The site on this helix-turn-helix transcriptional regulator from Streptosporangiales poses a problem of mixed charge. Its helices and loops present arginines and glutamates close together, with little hydrophobic surface, so a binder must compensate for the water it displaces from polar groups.

Target sequence: MNASEESNSTADEAWDPDWQLVGLRLRTAREYLNFAQQYVSDATGIPRTAISEIERGARKVDSLELRKLAKLYRKPIGFFLDQDADAAEADHAALMLARTLGPLTDNDREQVLKFAEFLQSAYAARQEEDAR

Starting nanobody (VHH) sequence: QVQLQESGGGLVQAGGSLRLSCAASGSTLSPFDTGWYRQAPGKQRELLASIFSDGTTRYADSVKDRFTISRDNAKNTVYLQINSLKPEDTAVYYCNSGGDSPSGRSYDYWGQGTQVTVSS

Predicted structure:
């Protein structure tokens, strides 16, 4: 569906949900690496204001820009473009968690990881019980 | 702590005008990119206009002929002039401000919003 020319349509107007998610993924990758927007601008030649707009989802990133950003962030282009809603929600949660964990000490980070592994194990056990 | 306060909303007849204000405290706005958004009930939030730290402005195509964003650094306030209002402009209007940081962490500050209601 490409009715996006009607910037006033319900689901896909001024802000395309896919471009909002792509923007969030790009922003999170930059923040994870502790890159300022100005540093990314200097490294890629993309104006800082364009980076700001792209990360907010206000502007679509073109393929050349995305290739430069993906190379700088050391991620495959598909990482940013995956449109699977379930995968996208999982990626979003993981990236938000990584931002939260970044300032923690290594020991505290390890404790959070162990807790997550415990929950995964508990979830798997419940799934086996329910399937019986 | 940066705080944003929107004002200037209200009830207005179709064809009218309002000027929305986004006043900041806790930091100056001039080094940040500031945007005005709106959200109608049951709709996704949409960006209407931006003013960047360097003074550059951008507008959504749907509003570029009717809306004007500006910044008054002395009052630490960003304005959105909204003219020729239509019933479909009825929404809560929010300002958002954020900017670059040497550590790479983005700052996102949102106001509480101001209601604009356009009667026919």
């Amino acid at each position: 569906m490409n009715a996006s020319e009607e910037s006033n349509s319900t689901a896909d107007e001024a802000w395309d949900p896919d471009w909002q998610l792509v923007g969030l993924r790009l922003r999170t990758a930059r923040e994870y690496l502790n890159f300022a927007q100005q540093y990314v601008s200097d490294a890629t030649g993309i104006p800082r204001t364009a980076i700001s707009e792209i990360e907010r989802g206000a502007r679509k990133v073109d393929s050349l820009e995305l290739r430069k950003l993906a190379k700088l962030y050391r991620k495959p282009i598909g990482f940013f473009l995956d449109q699977d809603a379930d995968a996208a929600e999982a990626d979003h949660a993981a990236l938000m968690l990584a931002r939260t964990l970044g300032p923690l000490t290594d020991n505290d980070r390890e404790q959070v990881l162990k807790f997550a592994e415990f929950l995964q194990s508990a979830y798997a056990a419940r799934q086996e019980e329910d399937a019986r | 702590q940066v705080q944003l306060q929107e004002s200037g909303g209200g009830l207005v007849q179709a064809g009218g005008s309002l000027r929305l204000s986004c006043a900041a405290s806790g930091s100056t706005l001039s080094p940040f990119d500031t945007g005005w958004y709106r959200q109608a009930p049951g709709k996704q939030r949409e960006l209407l206009a931006s003013i960047f730290s360097d003074g550059t402005t951008r507008y959504a195509d749907s509003v570029k002929d009717r809306f004007t964003i500006s910044r008054d650094n002395a009052k630490n306030t960003v304005y959105l002039q909204i003219n020729s209002l239509k019933p479909e402009d009825t929404a809560v209007y929010y300002c958002n401000s954020g900017g670059d940081s040497p550590s790479g962490r983005s700052y996102d500050y949102w106001g509480q919003g101001t209601q604009v209601t356009v009667s026919s």

Numbering is sequential along each chain, with no antibody scheme, and residues belong to the binder unless marked as the target's. All structures are model-generated, and all binding effects are predicted from them rather than measured.

## Round 1: positions 58 and 106

Swapping R to Y at position 58 and S to D at position 106 renders the binder less sticky in the prediction. R58 originally forms a salt bridge with target E53, and S106 hydrogen-bonds to target R30 and E31. The variant has no reliable pose, so explanations are inferences: tyrosine forfeits the charge pair, and aspartate may repel target E31.

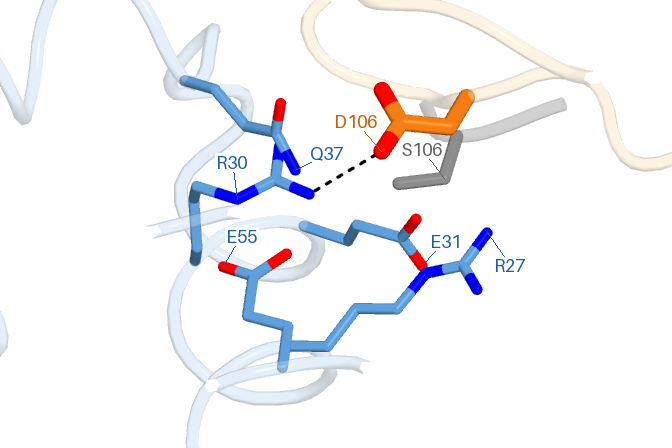
S to D at position 106 near target R30 and E31, with the old side chain gray, the new one orange and target residues blue. Dashes in these pictures mark polar contacts in a single prediction; only those that persist from model to model count as bonds in the text.

## Round 2: positions 52 and 106

With F to H at position 52 and S to F at position 106 in place, predicted binding falls. F52 rests against target T49 and E53, where a more polar ring may fit less well. Phenylalanine at 106 also removes a hydrogen-bonding hydroxyl. The new contacts are uncertain, and either swap could be responsible.

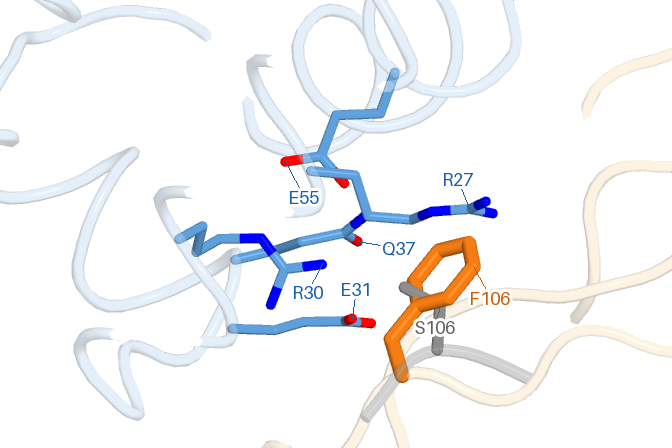
S to F at position 106, with target R27, R30 and E31.

## Round 3: positions 50 and 106

With S to G at position 50 and S to R at position 106 included, the binder is expected to underperform the best design so far. S50 only grazes target R56. The variant cannot be placed confidently, but arginine may be too long to reproduce serine's hydrogen bonds and may repel target R30.

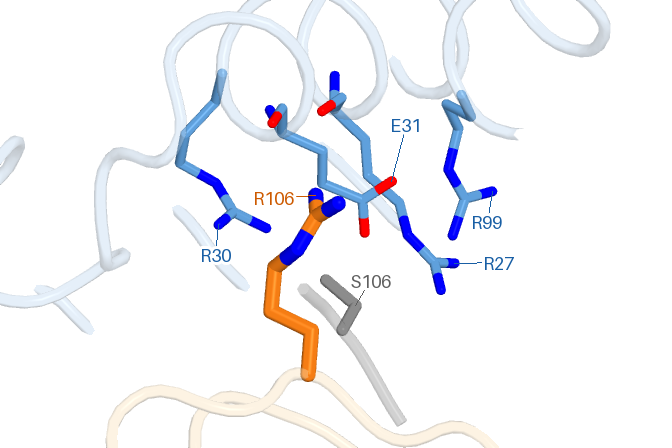
S to R at position 106, with target R27, R30, E31 and R99.

## Round 4: positions 34, 50 and 108

For the variant with T to S at position 34, S to G at position 50 and D to W at position 108, the modelled interface binds worse. T34 and S50 scarcely reach target R56, whereas D108 pairs with target R27. Losing that salt bridge is a plausible cause, though no dependable pose confirms it.

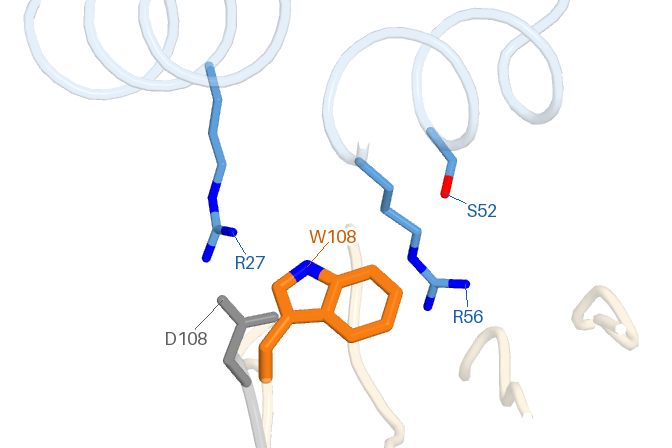
D to W at position 108, with target R27, S52 and R56.

## Round 5: positions 100 and 101

Swapping D to F at position 100 and S to M at position 101 gives lower predicted affinity. D100 lies against target A36 and Q37 and hydrogen-bonds to the backbone of target Q37 and Q38, while S101 brushes target A36. The new arrangement is unresolved, but phenylalanine's side chain cannot make those bonds.

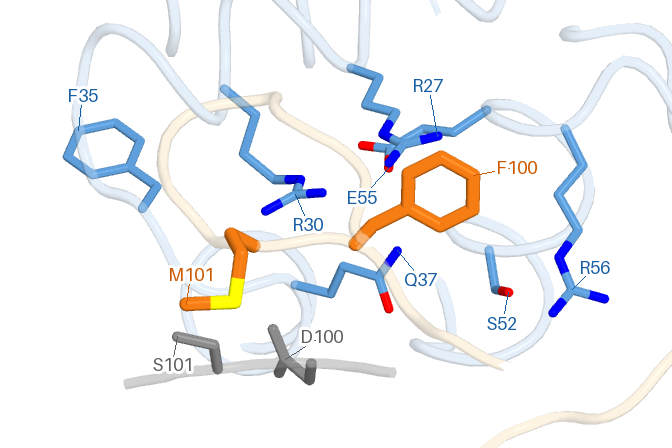
D to F at position 100 and S to M at position 101, with target R30, F35 and Q37.

## Round 6: positions 100, 101 and 106

Carrying D to N at position 100, S to N at position 101 and S to Y at position 106, the binder is predicted to be weaker. Asparagine keeps the shape of D100 but loses a charge that may strengthen its bonds to the target backbone. Tyrosine may crowd target R30 and E31. No trustworthy pose distinguishes these possibilities.

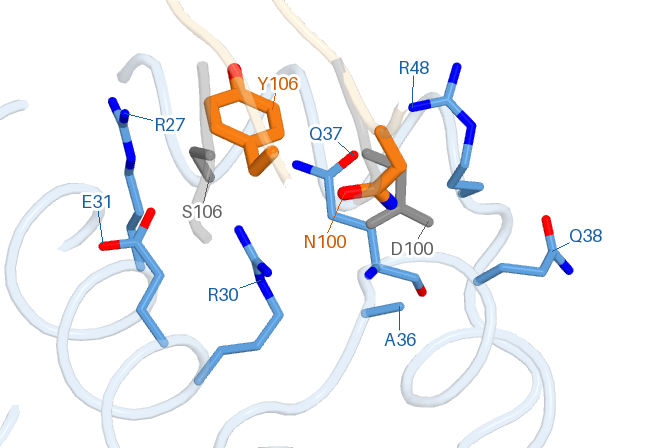
S to Y at position 106 and D to N at position 100, with target R30, E31, Q37 and Q38.

## Round 7: positions 33 and 103

Swapping D to L at position 33 and S to E at position 103 makes the modelled binder less sticky. D33 forms a salt bridge with target R48 and hydrogen bonds with target S52 and, through backbone, target R56. S103 skims target N34. The variant's placement is uncertain, but leucine probably leaves target R48 and S52 without their polar partner.

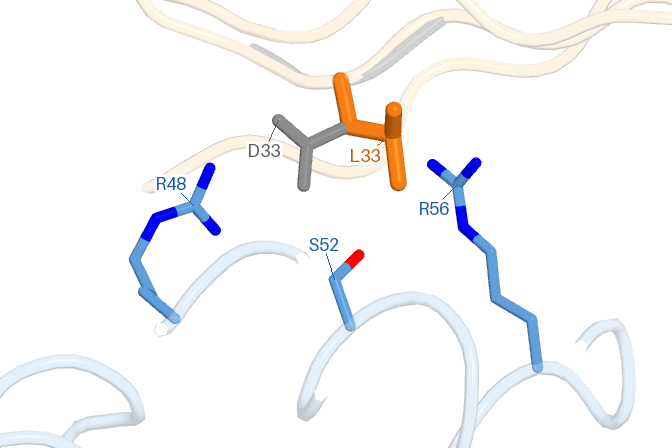
D to L at position 33, with target R48, S52 and R56.

## Round 8: positions 33, 104 and 105

With D to Y at position 33, G to N at position 104 and R to E at position 105, computed binding falls. Tyrosine cannot keep the salt bridge to target R48. G104 makes a backbone hydrogen bond to target R30 that may depend on glycine's flexibility, while R105 hardly meets target E31. The replacements' contacts remain unknown.

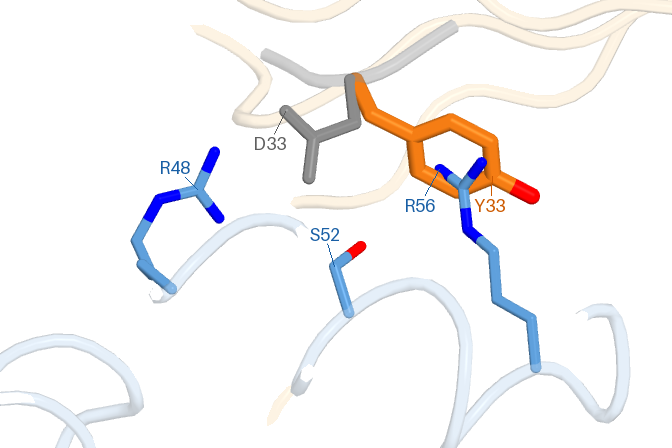
D to Y at position 33, with target R48, S52 and R56.

## Round 9: positions 53, 58 and 102

With S to I at position 53, R to Y at position 58 and P to I at position 102, the binder is expected to trail the best design so far, still the starting sequence. S53 and P102 lightly touch target R48 and N34, respectively. No clear pose emerges, but as in round 1, losing the salt bridge from R58 to target E53 may matter.

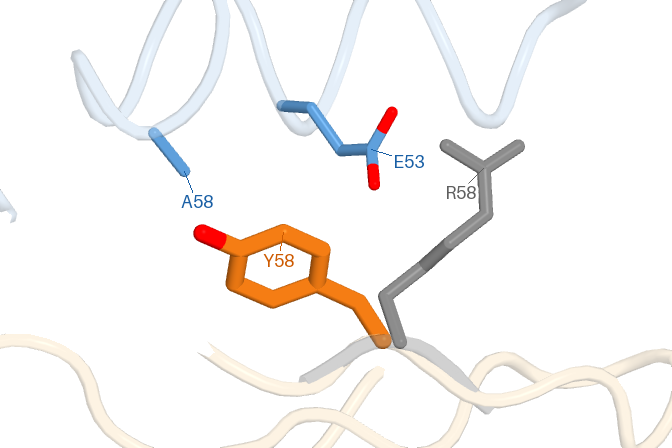
R to Y at position 58, with target E53 and A58.

## Round 10: positions 35, 54 and 101

For the variant with G to R at position 35, D to E at position 54 and S to G at position 101, the modelled interface binds better, and all three swaps carry forward. D54 has no steady contact, whereas E54 forms a salt bridge with target R48, plausibly through its extra reach. R35 presses against target R56 despite their like charges, and G101 gives up a faint contact with target A36. The pose shifts and D108 gains a salt bridge with target R56, so no single swap earns the credit.

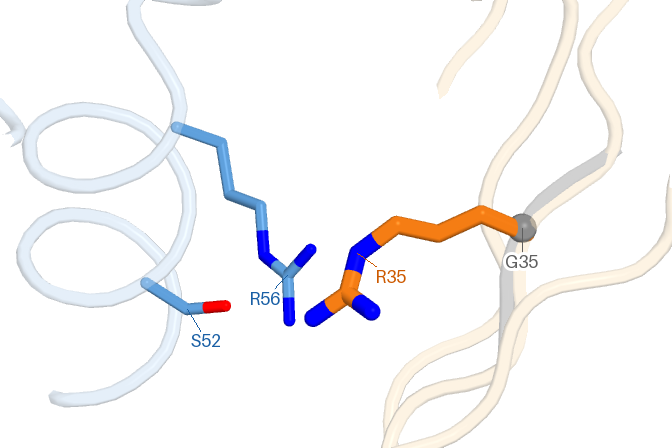
G to R at position 35, with target S52 and R56.

## Round 11: positions 54 and 103

Swapping E to F at position 54 and S to K at position 103 gives far lower predicted affinity than the best design so far. Phenylalanine removes the new salt bridge to target R48, while lysine replaces a serine that only skirts target N34. Although the pose is unresolved, both swaps make the binder more positive, which may suit this arginine-rich site poorly.

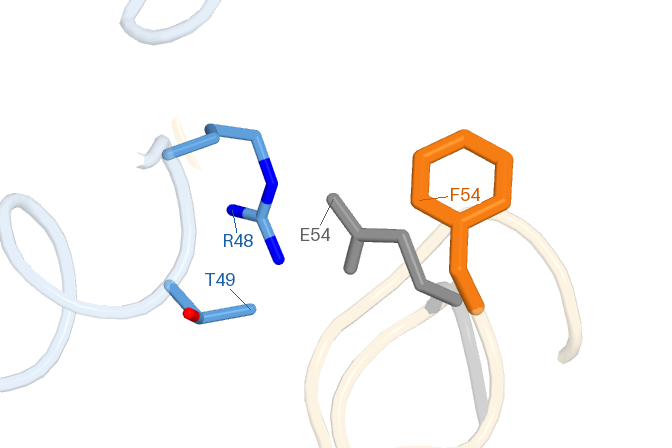
E to F at position 54, with target R48 and T49.

## Round 12: positions 101 and 106

Carrying G to D at position 101 and S to T at position 106, the binder is predicted to be stronger, and both swaps are kept. In a shifted pose, T106 retains serine's hydrogen bonds to target R30 and E31, adds a backbone bond to the latter and leans on target R27. Threonine plausibly adds packing surface while preserving the hydroxyl. D101 only brushes target A36, but its charge may also contribute.

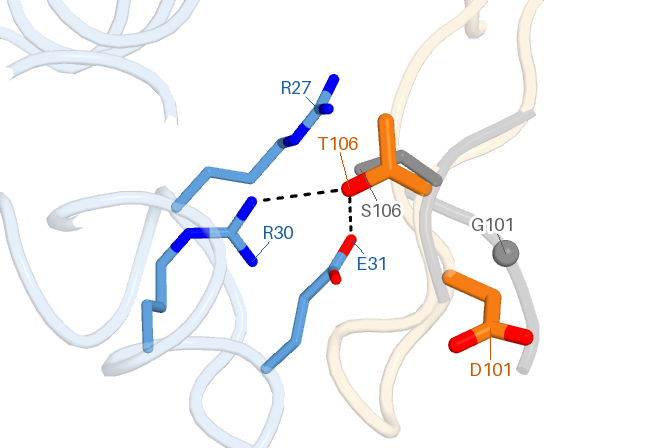
S to T at position 106 and G to D at position 101, with target R27, R30 and E31.

## Round 13: positions 100, 101 and 103

Swapping D to N at position 100, D to S at position 101 and S to T at position 103 renders the binder far less sticky in the prediction. By now D100 forms a salt bridge with target R30 as well as bonding to the backbone of target Q37. D101 and S103 make only marginal contacts. Neutralizing both aspartates is a likely cause, though the variant has no reliable pose.

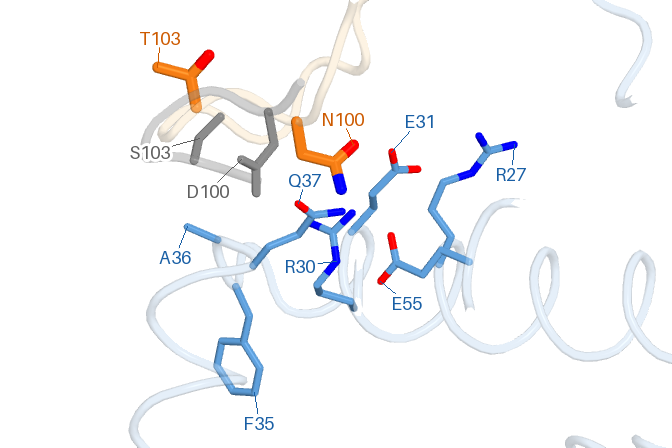
D to N at position 100 and S to T at position 103, with target R30, F35, A36 and Q37.

## Round 14: positions 53 and 58

With S to M at position 53 and R to L at position 58 in place, predicted binding falls sharply. S53 grazes target R48, and R58 pairs with target E53. The new contacts are uncertain, but hydrophobic side chains probably make poor partners for these charged groups.

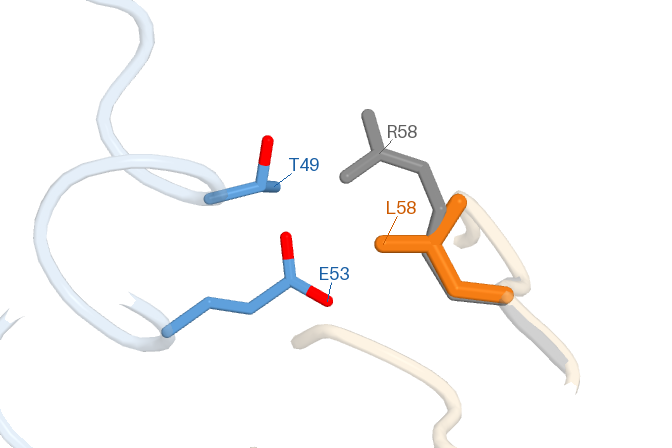
R to L at position 58, with target T49 and E53.

## Round 15: positions 35, 98 and 99

With R to G at position 35, G to E at position 98 and G to L at position 99 included, the binder is expected to outbind the best design so far, and all three carry forward. Unlike the glycine it replaces, E98 forms a salt bridge with target R27 and lies against target R56. Restoring G35 removes a like charge near target R56, possibly easing repulsion. L99 has no steady contact to explain any role.

As the pose shifts, S50 gains a hydrogen bond to target R56, and D100 regains one to the backbone of target Q38. The N96 bond to target R56, the D100 salt bridge with target R30 and the T106 side-chain bond to target E31 are lost.

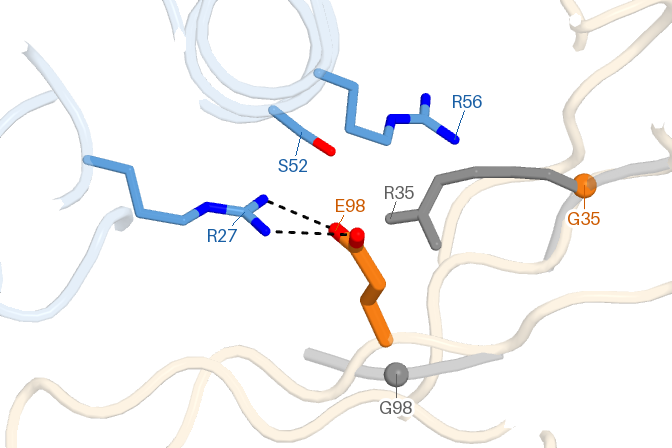
G to E at position 98 and R to G at position 35, with target R27, S52 and R56.

## Round 16: positions 98 and 105

For the variant with E to A at position 98 and R to K at position 105, the modelled interface binds far worse. A98 loses the salt bridge with target R27 and scarcely reaches target R56. R105 hydrogen-bonds to the backbone of target R99, despite their like charges, and rests on target P103, whereas K105 merely skims target E31. T106 also loses its backbone bond to target R99. D108 takes over the pairing with target R27, apparently without compensating.

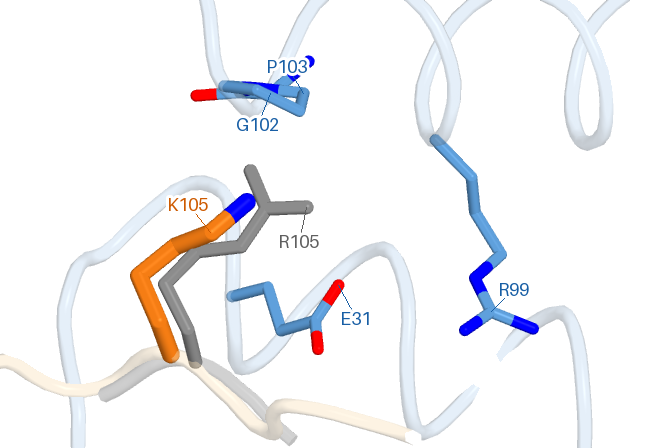
R to K at position 105, with target E31, R99, G102 and P103.

## Round 17: positions 52, 58 and 103

Swapping F to D at position 52, R to Q at position 58 and S to R at position 103 gives far lower predicted affinity. F52 covers target T49, S52 and E53, while S103 hardly meets target N34. No dependable pose results, but aspartate would bring negative charge toward target E53 just as that residue loses its partner R58.

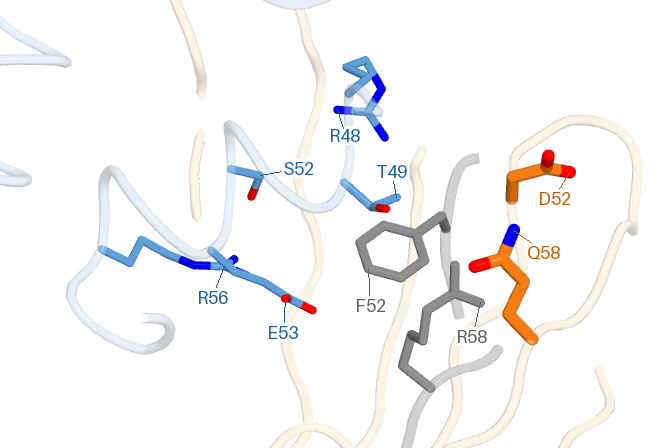
F to D at position 52 and R to Q at position 58, with target T49, S52 and E53.

## Round 18: positions 54, 100 and 106

Carrying E to Y at position 54, D to L at position 100 and T to Y at position 106, the binder is predicted to be far weaker. The replaced residues bond to target R48, the backbone of target Q37 and Q38, and target R30, respectively. Bulkier, uncharged side chains probably disrupt these links, although their placement is uncertain.

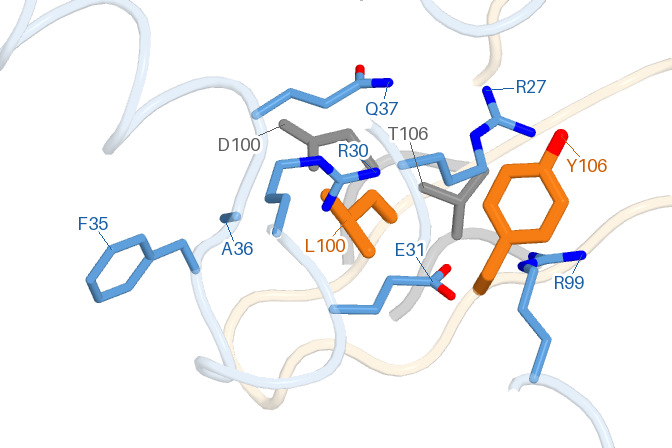
D to L at position 100 and T to Y at position 106, with target R27, R30, E31 and Q37.

## What the target wants

The overall best design comes from round 15 and is predicted to bind far better than the start, with a confidently modelled interface. It differs from the start by E54, E98, L99, D101 and T106.

Final sequence: QVQLQESGGGLVQAGGSLRLSCAASGSTLSPFDTGWYRQAPGKQRELLASIFSEGTTRYADSVKDRFTISRDNAKNTVYLQINSLKPEDTAVYYCNSELDDPSGRTYDYWGQGTQVTVSS

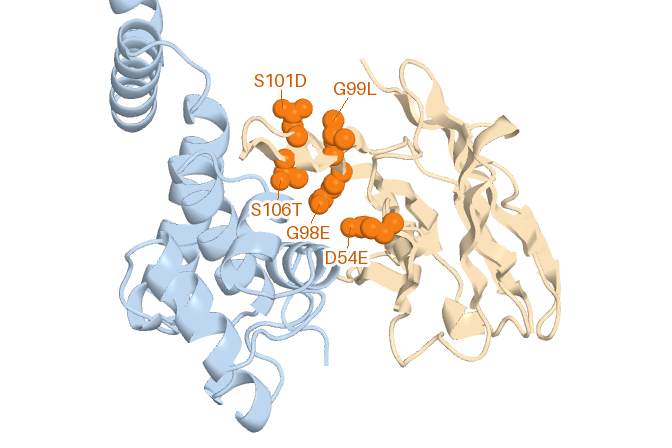
The whole final complex, with the target pale blue, the binder pale orange and side chains that differ from the start as orange spheres.

The predictions favor acidic side chains that reach the target's arginines and backbone: D33 and E54 at target R48, E98 at target R27, and D100 at target Q37 and Q38. They also favor R58 opposite target E53, aromatic F52 beside it, R105 against target R99 and P103, and a small hydroxyl-bearing residue at 106 near target R30. S50, S53 and the G104 backbone supply supporting hydrogen bonds.

The predictions disfavor neutralizing these charge pairs, replacing polar contacts with hydrophobic bulk, and placing large or charged residues at 106. Because every round combines swaps, each positional preference remains an inference.